Shaping a minibinder against archaeal elongation factor 1-beta

The starting design is a 64-residue minibinder of three helices, and it has no settled place on its target, elongation factor 1-beta from an unclassified Candidatus Bathyarchaeota. Every effect described here rests on how a structure prediction rates the interface, so structures and outcomes alike are computed, not measured.

The target sequence, possibly a single domain of the protein: MAKVLASIKIFPADTSTDLSELKSKIEKKLPKDATIIASKEEPIAYGLVALIVNVAMPEEVSGKMDEVEEALKSTEGVSEIQVVNVTRV

The starting binder: GELERLFRLLSEREKEEFFEEFYEIFLKVFPEDDFESEAEMERAYERFFQINGEILLEEFRRRQ

Predicted starting complex, target first:
């Protein structure tokens, strides 16, 4: 059974946002069958730091990627997201 | 590359610990029942490592 691995860049709404706290909020919003495998912080510019998450989800569930994107976008403290890469495993 | 360089900084014990943790994470994503063959599982494992290995290794090293 195939899985989808997505790498998603998350832009915090405020330069003072605690990215560890933001990650915790995201984990609570994600569907139960989507898992953050790993994350890192990436400086963007002028003191802005993005949170990049690698998320695993089932391929066979229709609309799961859209559900994950909506969960991320709707999380308090998230300004915007950018899907960097989507790969089937 | 960076993954190989980071790997060479680990002791043999640390490499064993890392791969044990990595395998546990892999199985959470891909329960063994998801595969029809060993070859299919091996391909998924290699791809999973290719995509996630560097980030997971960096996290592992931060805990050492």
């Amino acid at each position: 059974m195939a899985k989808v691995l997505a790498s998603i860049k998350i832009f915090p709404a405020d330069t003072s946002t605690d990215l560890s706290e933001l990650k915790s909020k995201i984990e609570k919003k994600l569907p139960k069958d989507a898992t953050i495998i790993a994350s890192k912080e990436e400086p963007i510019a002028y003191g802005l730091v993005a949170l990049i998450v690698n998320v695993a989800m089932p391929e066979e569930v229709s609309g799961k990627m859209d559900e994950v994107e909506e969960a991320l976008k709707s999380t308090e403290g998230v300004s915007e997201i950018q899907v960097v890469n989507v790969t089937r495993v | 590359g960076e993954l190989e360089r980071l790997f060479r900084l680990l002791s043999e014990r640390e490499k064993e610990e890392f791969f044990e943790e990595f395998y546990e994470i892999f199985l959470k994503v891909f329960p063994e029942d998801d595969f029809e063959s060993e070859a299919e599982m091996e391909r998924a494992y290699e791809r999973f490592f290719q995509i996630n290995g560097e980030i997971l290794l960096e996290e592992f090293r931060r805990r050492q």

Each step alters the best binder so far, called the parent, and is compared with it.

The first step makes three changes in the third helix: I to M at position 51, N to H at position 52 and I to M at position 55. The result is a poorer predicted binder. Two branched side chains become flexible ones and an amide becomes a ring, but neither design is placed reliably enough for contacts to explain the loss. The starting design remains the parent.

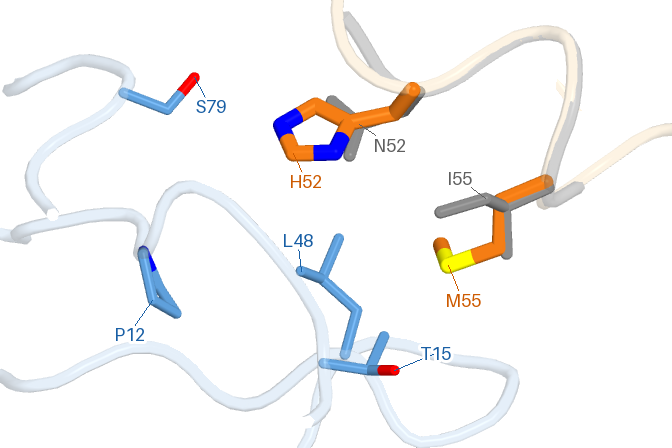
I to M at position 55 and N to H at position 52, with the old binder laid onto the new pose, old side chains in gray, new ones in orange and target P12, T15, L48 and S79 in blue. Here and below, any dashes link polar atoms that lie close in one sampled model; the text follows the consensus of the predictions, so the two can differ.

Next comes R to I at position 47, in the same helix. The modelled interaction gets much stronger. The binder now takes up a definite position, with I47 resting against target V89. A compact hydrocarbon side chain probably suits that valine better than a long, charged arginine, which is costly to shield from water. This design becomes the parent.

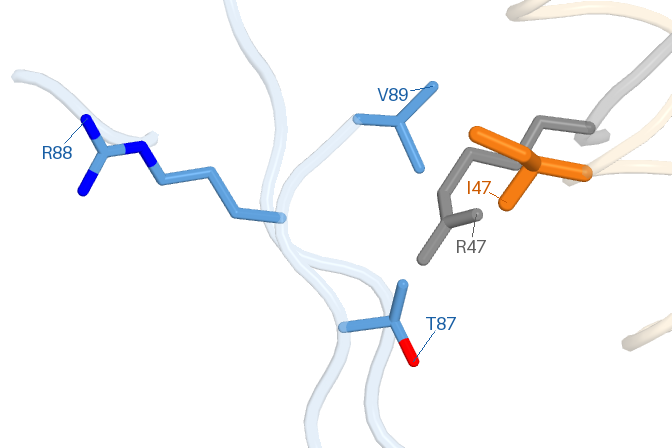
R to I at position 47, with target T87, R88 and V89.

Further along the third helix, E to K at position 59 leaves predicted binding about the same. The glutamate lies against target A38 and makes a hydrogen bond to the backbone of target S39. Lysine gives up the first contact and keeps the second, which suggests that the sign of the charge matters little here. The parent keeps E59.

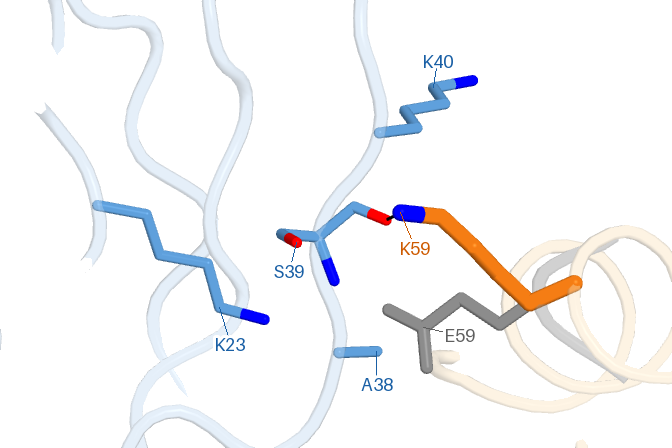
E to K at position 59, with target K23, A38, S39 and K40.

In the loop after the second helix, F to W at position 30 is predicted to diminish binding sharply. F30 sits against target K3 and V89. Tryptophan keeps both, reaches target L5 and adds a hydrogen bond to the backbone of target M1, so the contacts do not account for the loss. The larger ring may be hard to accommodate, and F30 stays.

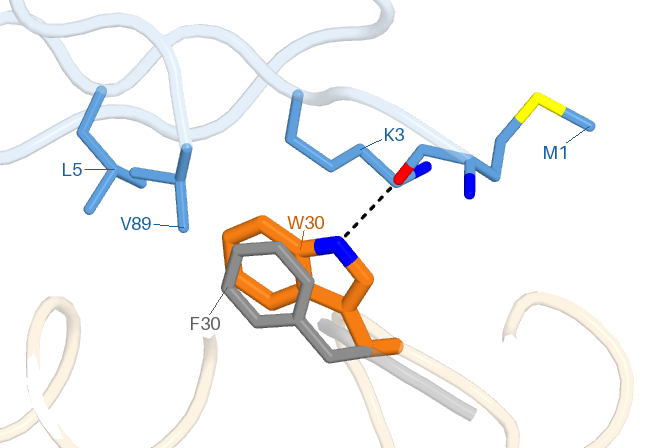
F to W at position 30, with target M1, K3, L5 and V89.

With F to Y at position 48, in the third helix, the design is far less likely to bind, by the model. F48 contacts target L5 and I37, whereas the tyrosine variant cannot be placed with confidence. The only addition is a hydroxyl, which plausibly finds neither room nor a hydrogen-bond partner among those aliphatic side chains. The change is dropped.

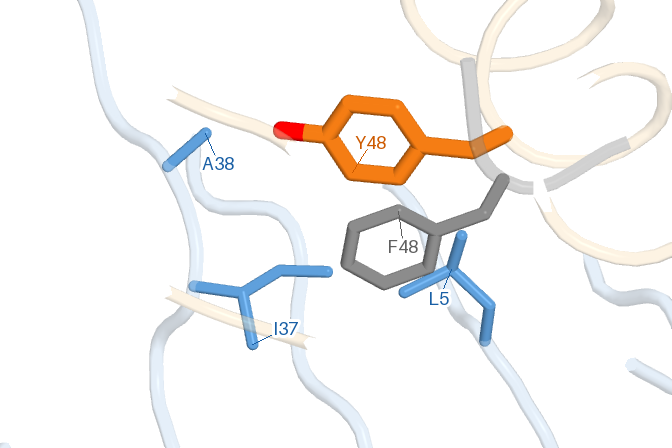
F to Y at position 48, with target L5, I37 and A38.

Two turns further on, I to M at position 55 gives a better predicted binder. Isoleucine covers target A38, S39 and K40, and methionine holds these while extending to target I52 and N54. Its longer, unbranched chain seems able to reach across from one target strand to another while staying nonpolar. M55 is carried forward.

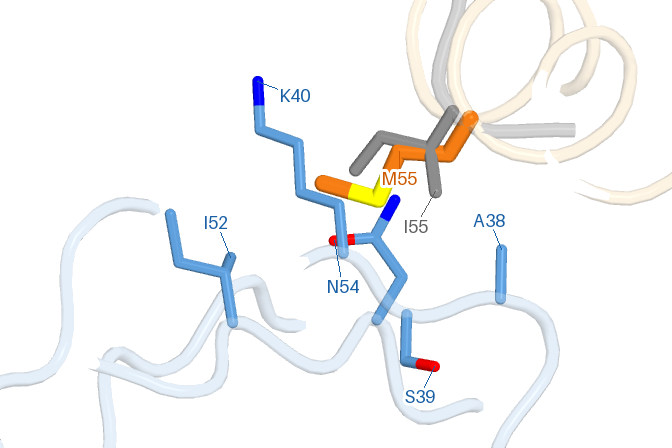
I to M at position 55, with target A38, S39, K40, I52 and N54.

The next step combines V to I at position 29, in the second helix, with A to E at position 39 and G to A at position 53, in the third. Together they are predicted to boost binding. V29 touches target I37 and A56, and isoleucine, one carbon larger, also meets target T35. Binder positions 39 and 53 make no lasting contact before or after, though alanine generally steadies a helix better than glycine. Either extra packing or a firmer helix could contribute, and the step does not separate them. All three changes enter the parent.

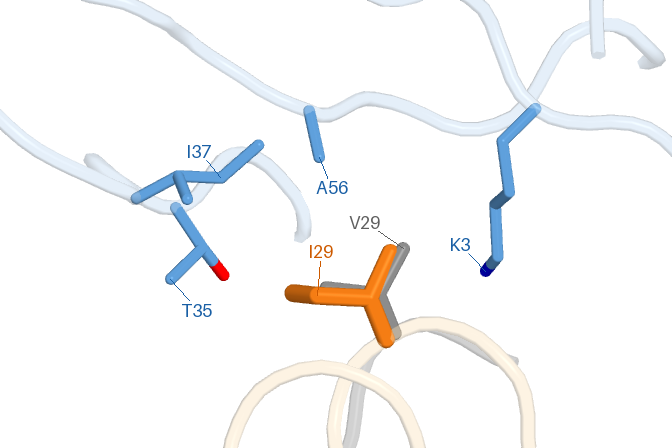
V to I at position 29, with target K3, T35, I37 and A56.

Then I to E at position 51 and M to I at position 55 are tried with Q to R at position 64, at the binder's tail. This variant is predicted to bind worse and is set aside. Like I51, E51 lies on target L5 and T87 and hydrogen-bonds through its backbone to target N54, and it adds a bond to target N85. I55 loses target I52, while position 64 stays out of the interface. Elsewhere, binder E58 gains a salt bridge to target K40, and binder R62 a hydrogen bond to the backbone of target S39. The new polar contacts apparently fail to offset the lost packing or the cost of a charge beside a leucine.

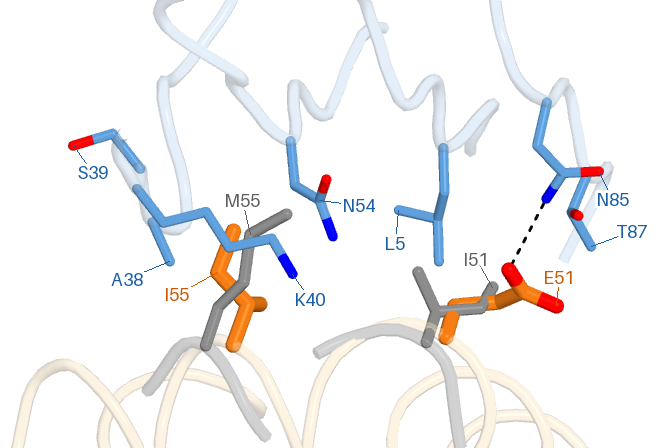
M to I at position 55 and I to E at position 51, with target L5, A38, S39, K40, N54, N85 and T87.

Changing I to F at position 51 makes no real difference to the modelled interaction. The ring retains the isoleucine's contacts and spreads onto target A6, S7, N54 and N85. There appears to be room for an aromatic group, but the wider footprint earns nothing, and the parent keeps I51.

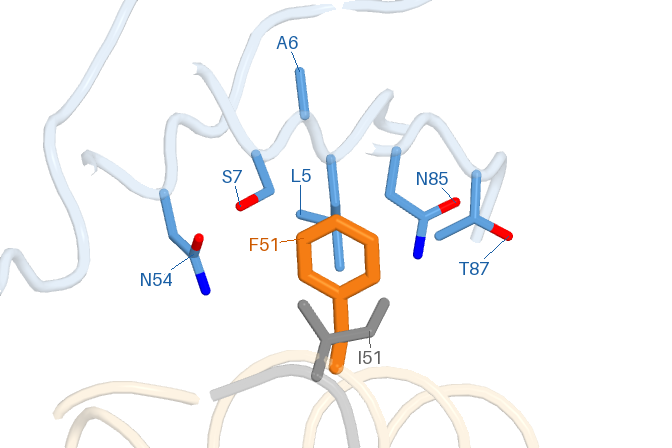
I to F at position 51, with target L5, A6, S7, N54, N85 and T87.

M to E at position 55 yields a much poorer predicted binder. Methionine spans target A38 through K40 along with I52 and N54, and with glutamate the binder has no dependable placement. Target K40 might look like a salt-bridge partner, but this site seems to want nonpolar packing, and a partly buried carboxylate is expensive. M55 stays.

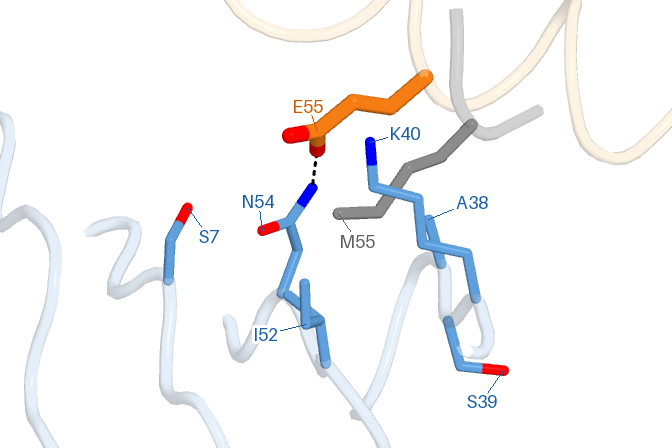
M to E at position 55, with target S7, A38, S39, K40, I52 and N54.

Another step joins two loop changes, F to Y at position 30 and D to A at position 34, with L to F at position 56 in the third helix. The modelled interaction gets far weaker. In the parent, F30 meets target K3 and V89, D34 grazes target M1, and L56 lies on target I37 and A38. The variant's position is uncertain, and it is discarded. A hydroxyl at 30 or extra bulk at 56 could disturb the fit, but no single change can be blamed.

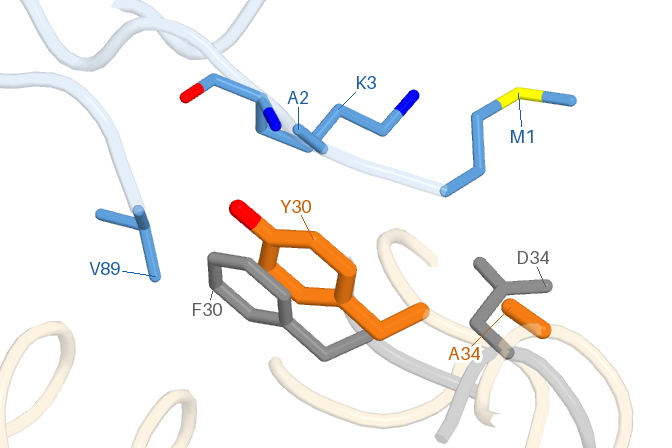
F to Y at position 30 and D to A at position 34, with target M1, A2, K3 and V89.

At the end of the second helix, I to F at position 29 is predicted to diminish binding. Phenylalanine touches the same target residues, T35, I37 and A56, but binder L56 loses its contact with I37. The ring probably crowds a patch that several binder side chains share. I29 is retained.

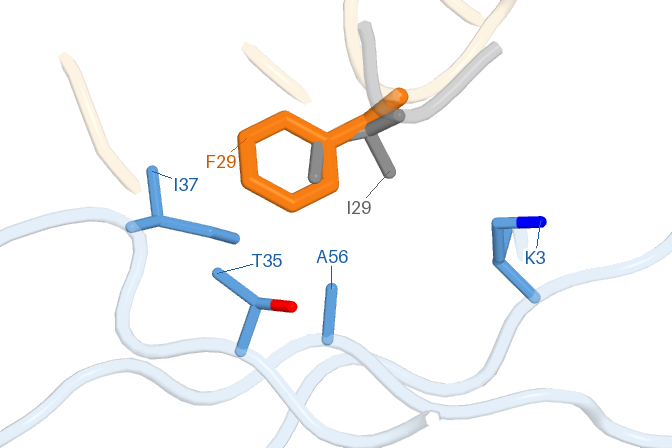
I to F at position 29, with target K3, T35, I37 and A56.

When I to F at position 29 comes with D to E at position 34 and M to I at position 55, the design is predicted to bind much worse. F29 again keeps its partners while binder L56 parts from target I37. E34 settles more fully on target M1, but I55 reaches neither I52 nor N54 of the target. The result fits the separate preferences already seen for I29 and M55, though the share of E34 is unknown. The parent stands.

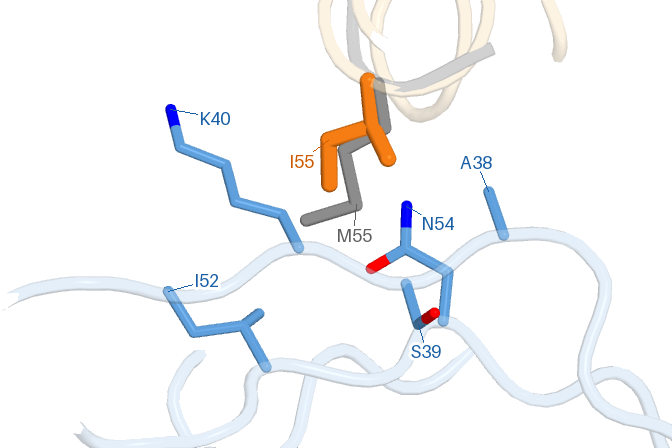
M to I at position 55, with target A38, S39, K40, I52 and N54.

F to I at position 30, I to D at position 47 and F to Y at position 48 are then made together. By the model, this design is much less likely to bind, and it is not kept. The parent's F30 and I47 both contact target V89, and its F48 rests on target I37, while the variant finds no clear seat. Y48 was damaging alone in an earlier parent, and losing the ring at 30 or setting a charge beside the valine may add to the harm.

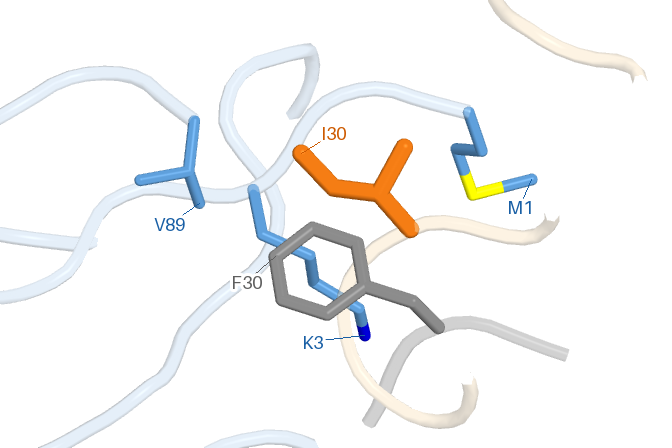
F to I at position 30, with target M1, K3 and V89.

K to R at position 28, in the second helix, is neutral for predicted binding. Neither side chain makes steady contact with the target, and the positive charge is conserved, so the interface presumably feels little of the swap. K28 remains.

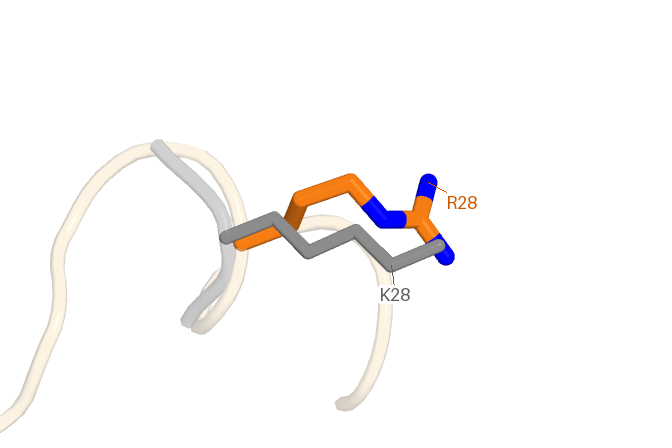
K to R at position 28, with no target residue near enough to draw.

With I to S at position 51, the modelled interaction gets weaker. The backbone hydrogen bond to target N54 survives, but the packing on target L5 and T87 is gone, and binder I29 slips off target T35. Since phenylalanine is tolerated here and serine is not, the site appears to need nonpolar bulk more than a particular shape. I51 stays.

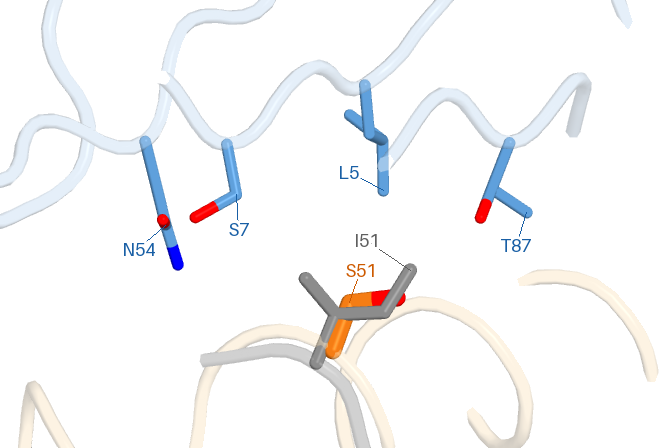
I to S at position 51, with target L5, S7, N54 and T87.

Back in the loop, D to M at position 34 gives about as good a predicted binder as the parent. Aspartate only brushes target M1, whereas methionine lies along target M1, A2 and K3. Chain ends are often mobile, which may be why covering this one brings no benefit. The change is not carried forward.

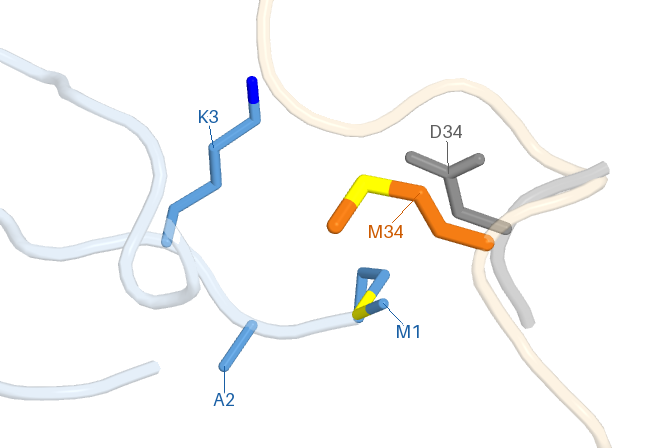
D to M at position 34, with target M1, A2 and K3.

D to L at position 34 is next combined with two third-helix changes, A to E at position 44 and R to K at position 62. The set is predicted to diminish binding greatly and is dropped. The original residues only skim target M1, V89 and S39, respectively, yet the variant has no reliable placement. Such light contacts explain little. One possibility is that E44 brings bulk and charge too near the packing around target V89, but that change is not tested alone.

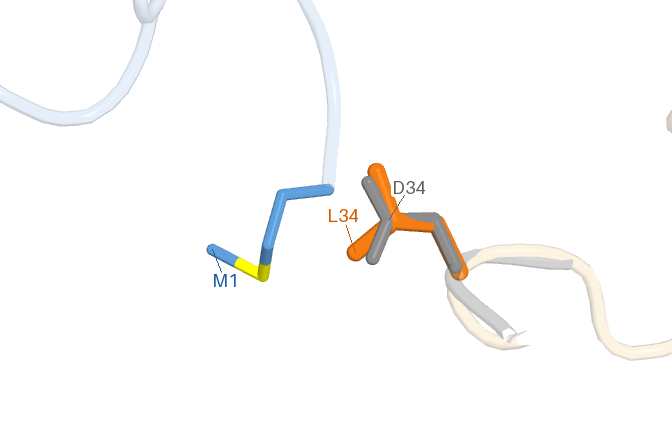
D to L at position 34, with the variant laid onto the parent's pose and target M1 drawn.

L to I at position 6, in the first helix, and K to L at position 15, in the second, are tried with M to I at position 55. The variant is a far poorer predicted binder, so the parent is kept. Positions 6 and 15 have no steady hold on the target in either design, and I55 falls short of target I52 and N54. That lost reach probably contributes, and the other two changes might also unsettle the binder's own fold.

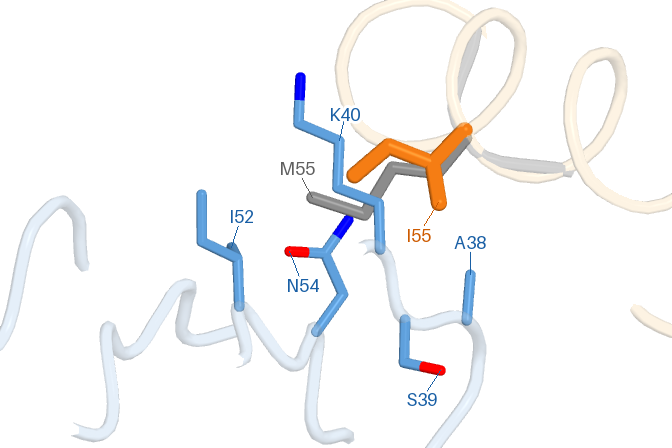
M to I at position 55, with target A38, S39, K40, I52 and N54.

The best design overall carries V to I at position 29, A to E at position 39, R to I at position 47, G to A at position 53 and I to M at position 55. It is predicted to bind far better than the start, with a confidently modelled interface.

Its sequence: GELERLFRLLSEREKEEFFEEFYEIFLKIFPEDDFESEEEMERAYEIFFQINAEMLLEEFRRRQ

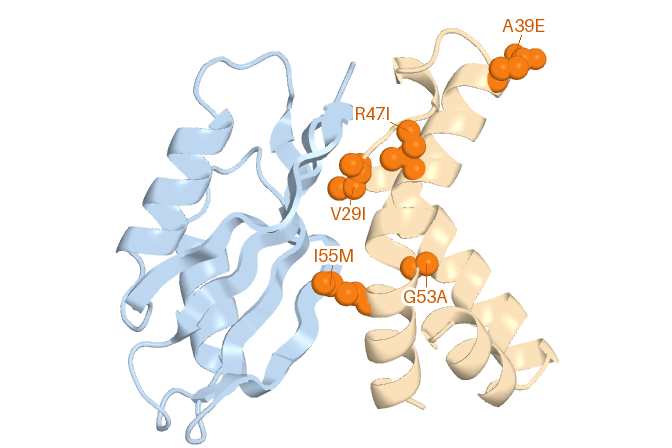
The whole final complex, with the target in pale blue, the binder in pale orange and the side chains that differ from the start as orange spheres.

What the predictions favor for this target is a helix that lays nonpolar side chains across its strands, supported by the end of a second helix and the following loop. Binder I47 and F30 cover target V89, with isoleucine in place of arginine at 47 giving the largest predicted gain. Binder I29, F48, N52 and L56 gather around target I37. Position 51 does best with a sizeable hydrophobic residue, I or F, over target L5 and T87, and position 55 with methionine, long enough to reach target I52 and N54. Hydrogen bonds run from binder N52 and the backbone of I51 to target N54, and from binder position 59, either E or K, to the backbone of target S39.

The predictions argue against arginine at 47, glutamate at 55, serine at 51, and enlargement to phenylalanine at 29, tryptophan at 30 or tyrosine at 48. Extra contact with the target's N terminus brings no computed gain by itself. The favored binder keeps the centre of its interface uncharged and largely hydrophobic, with each side chain sized to the space it has.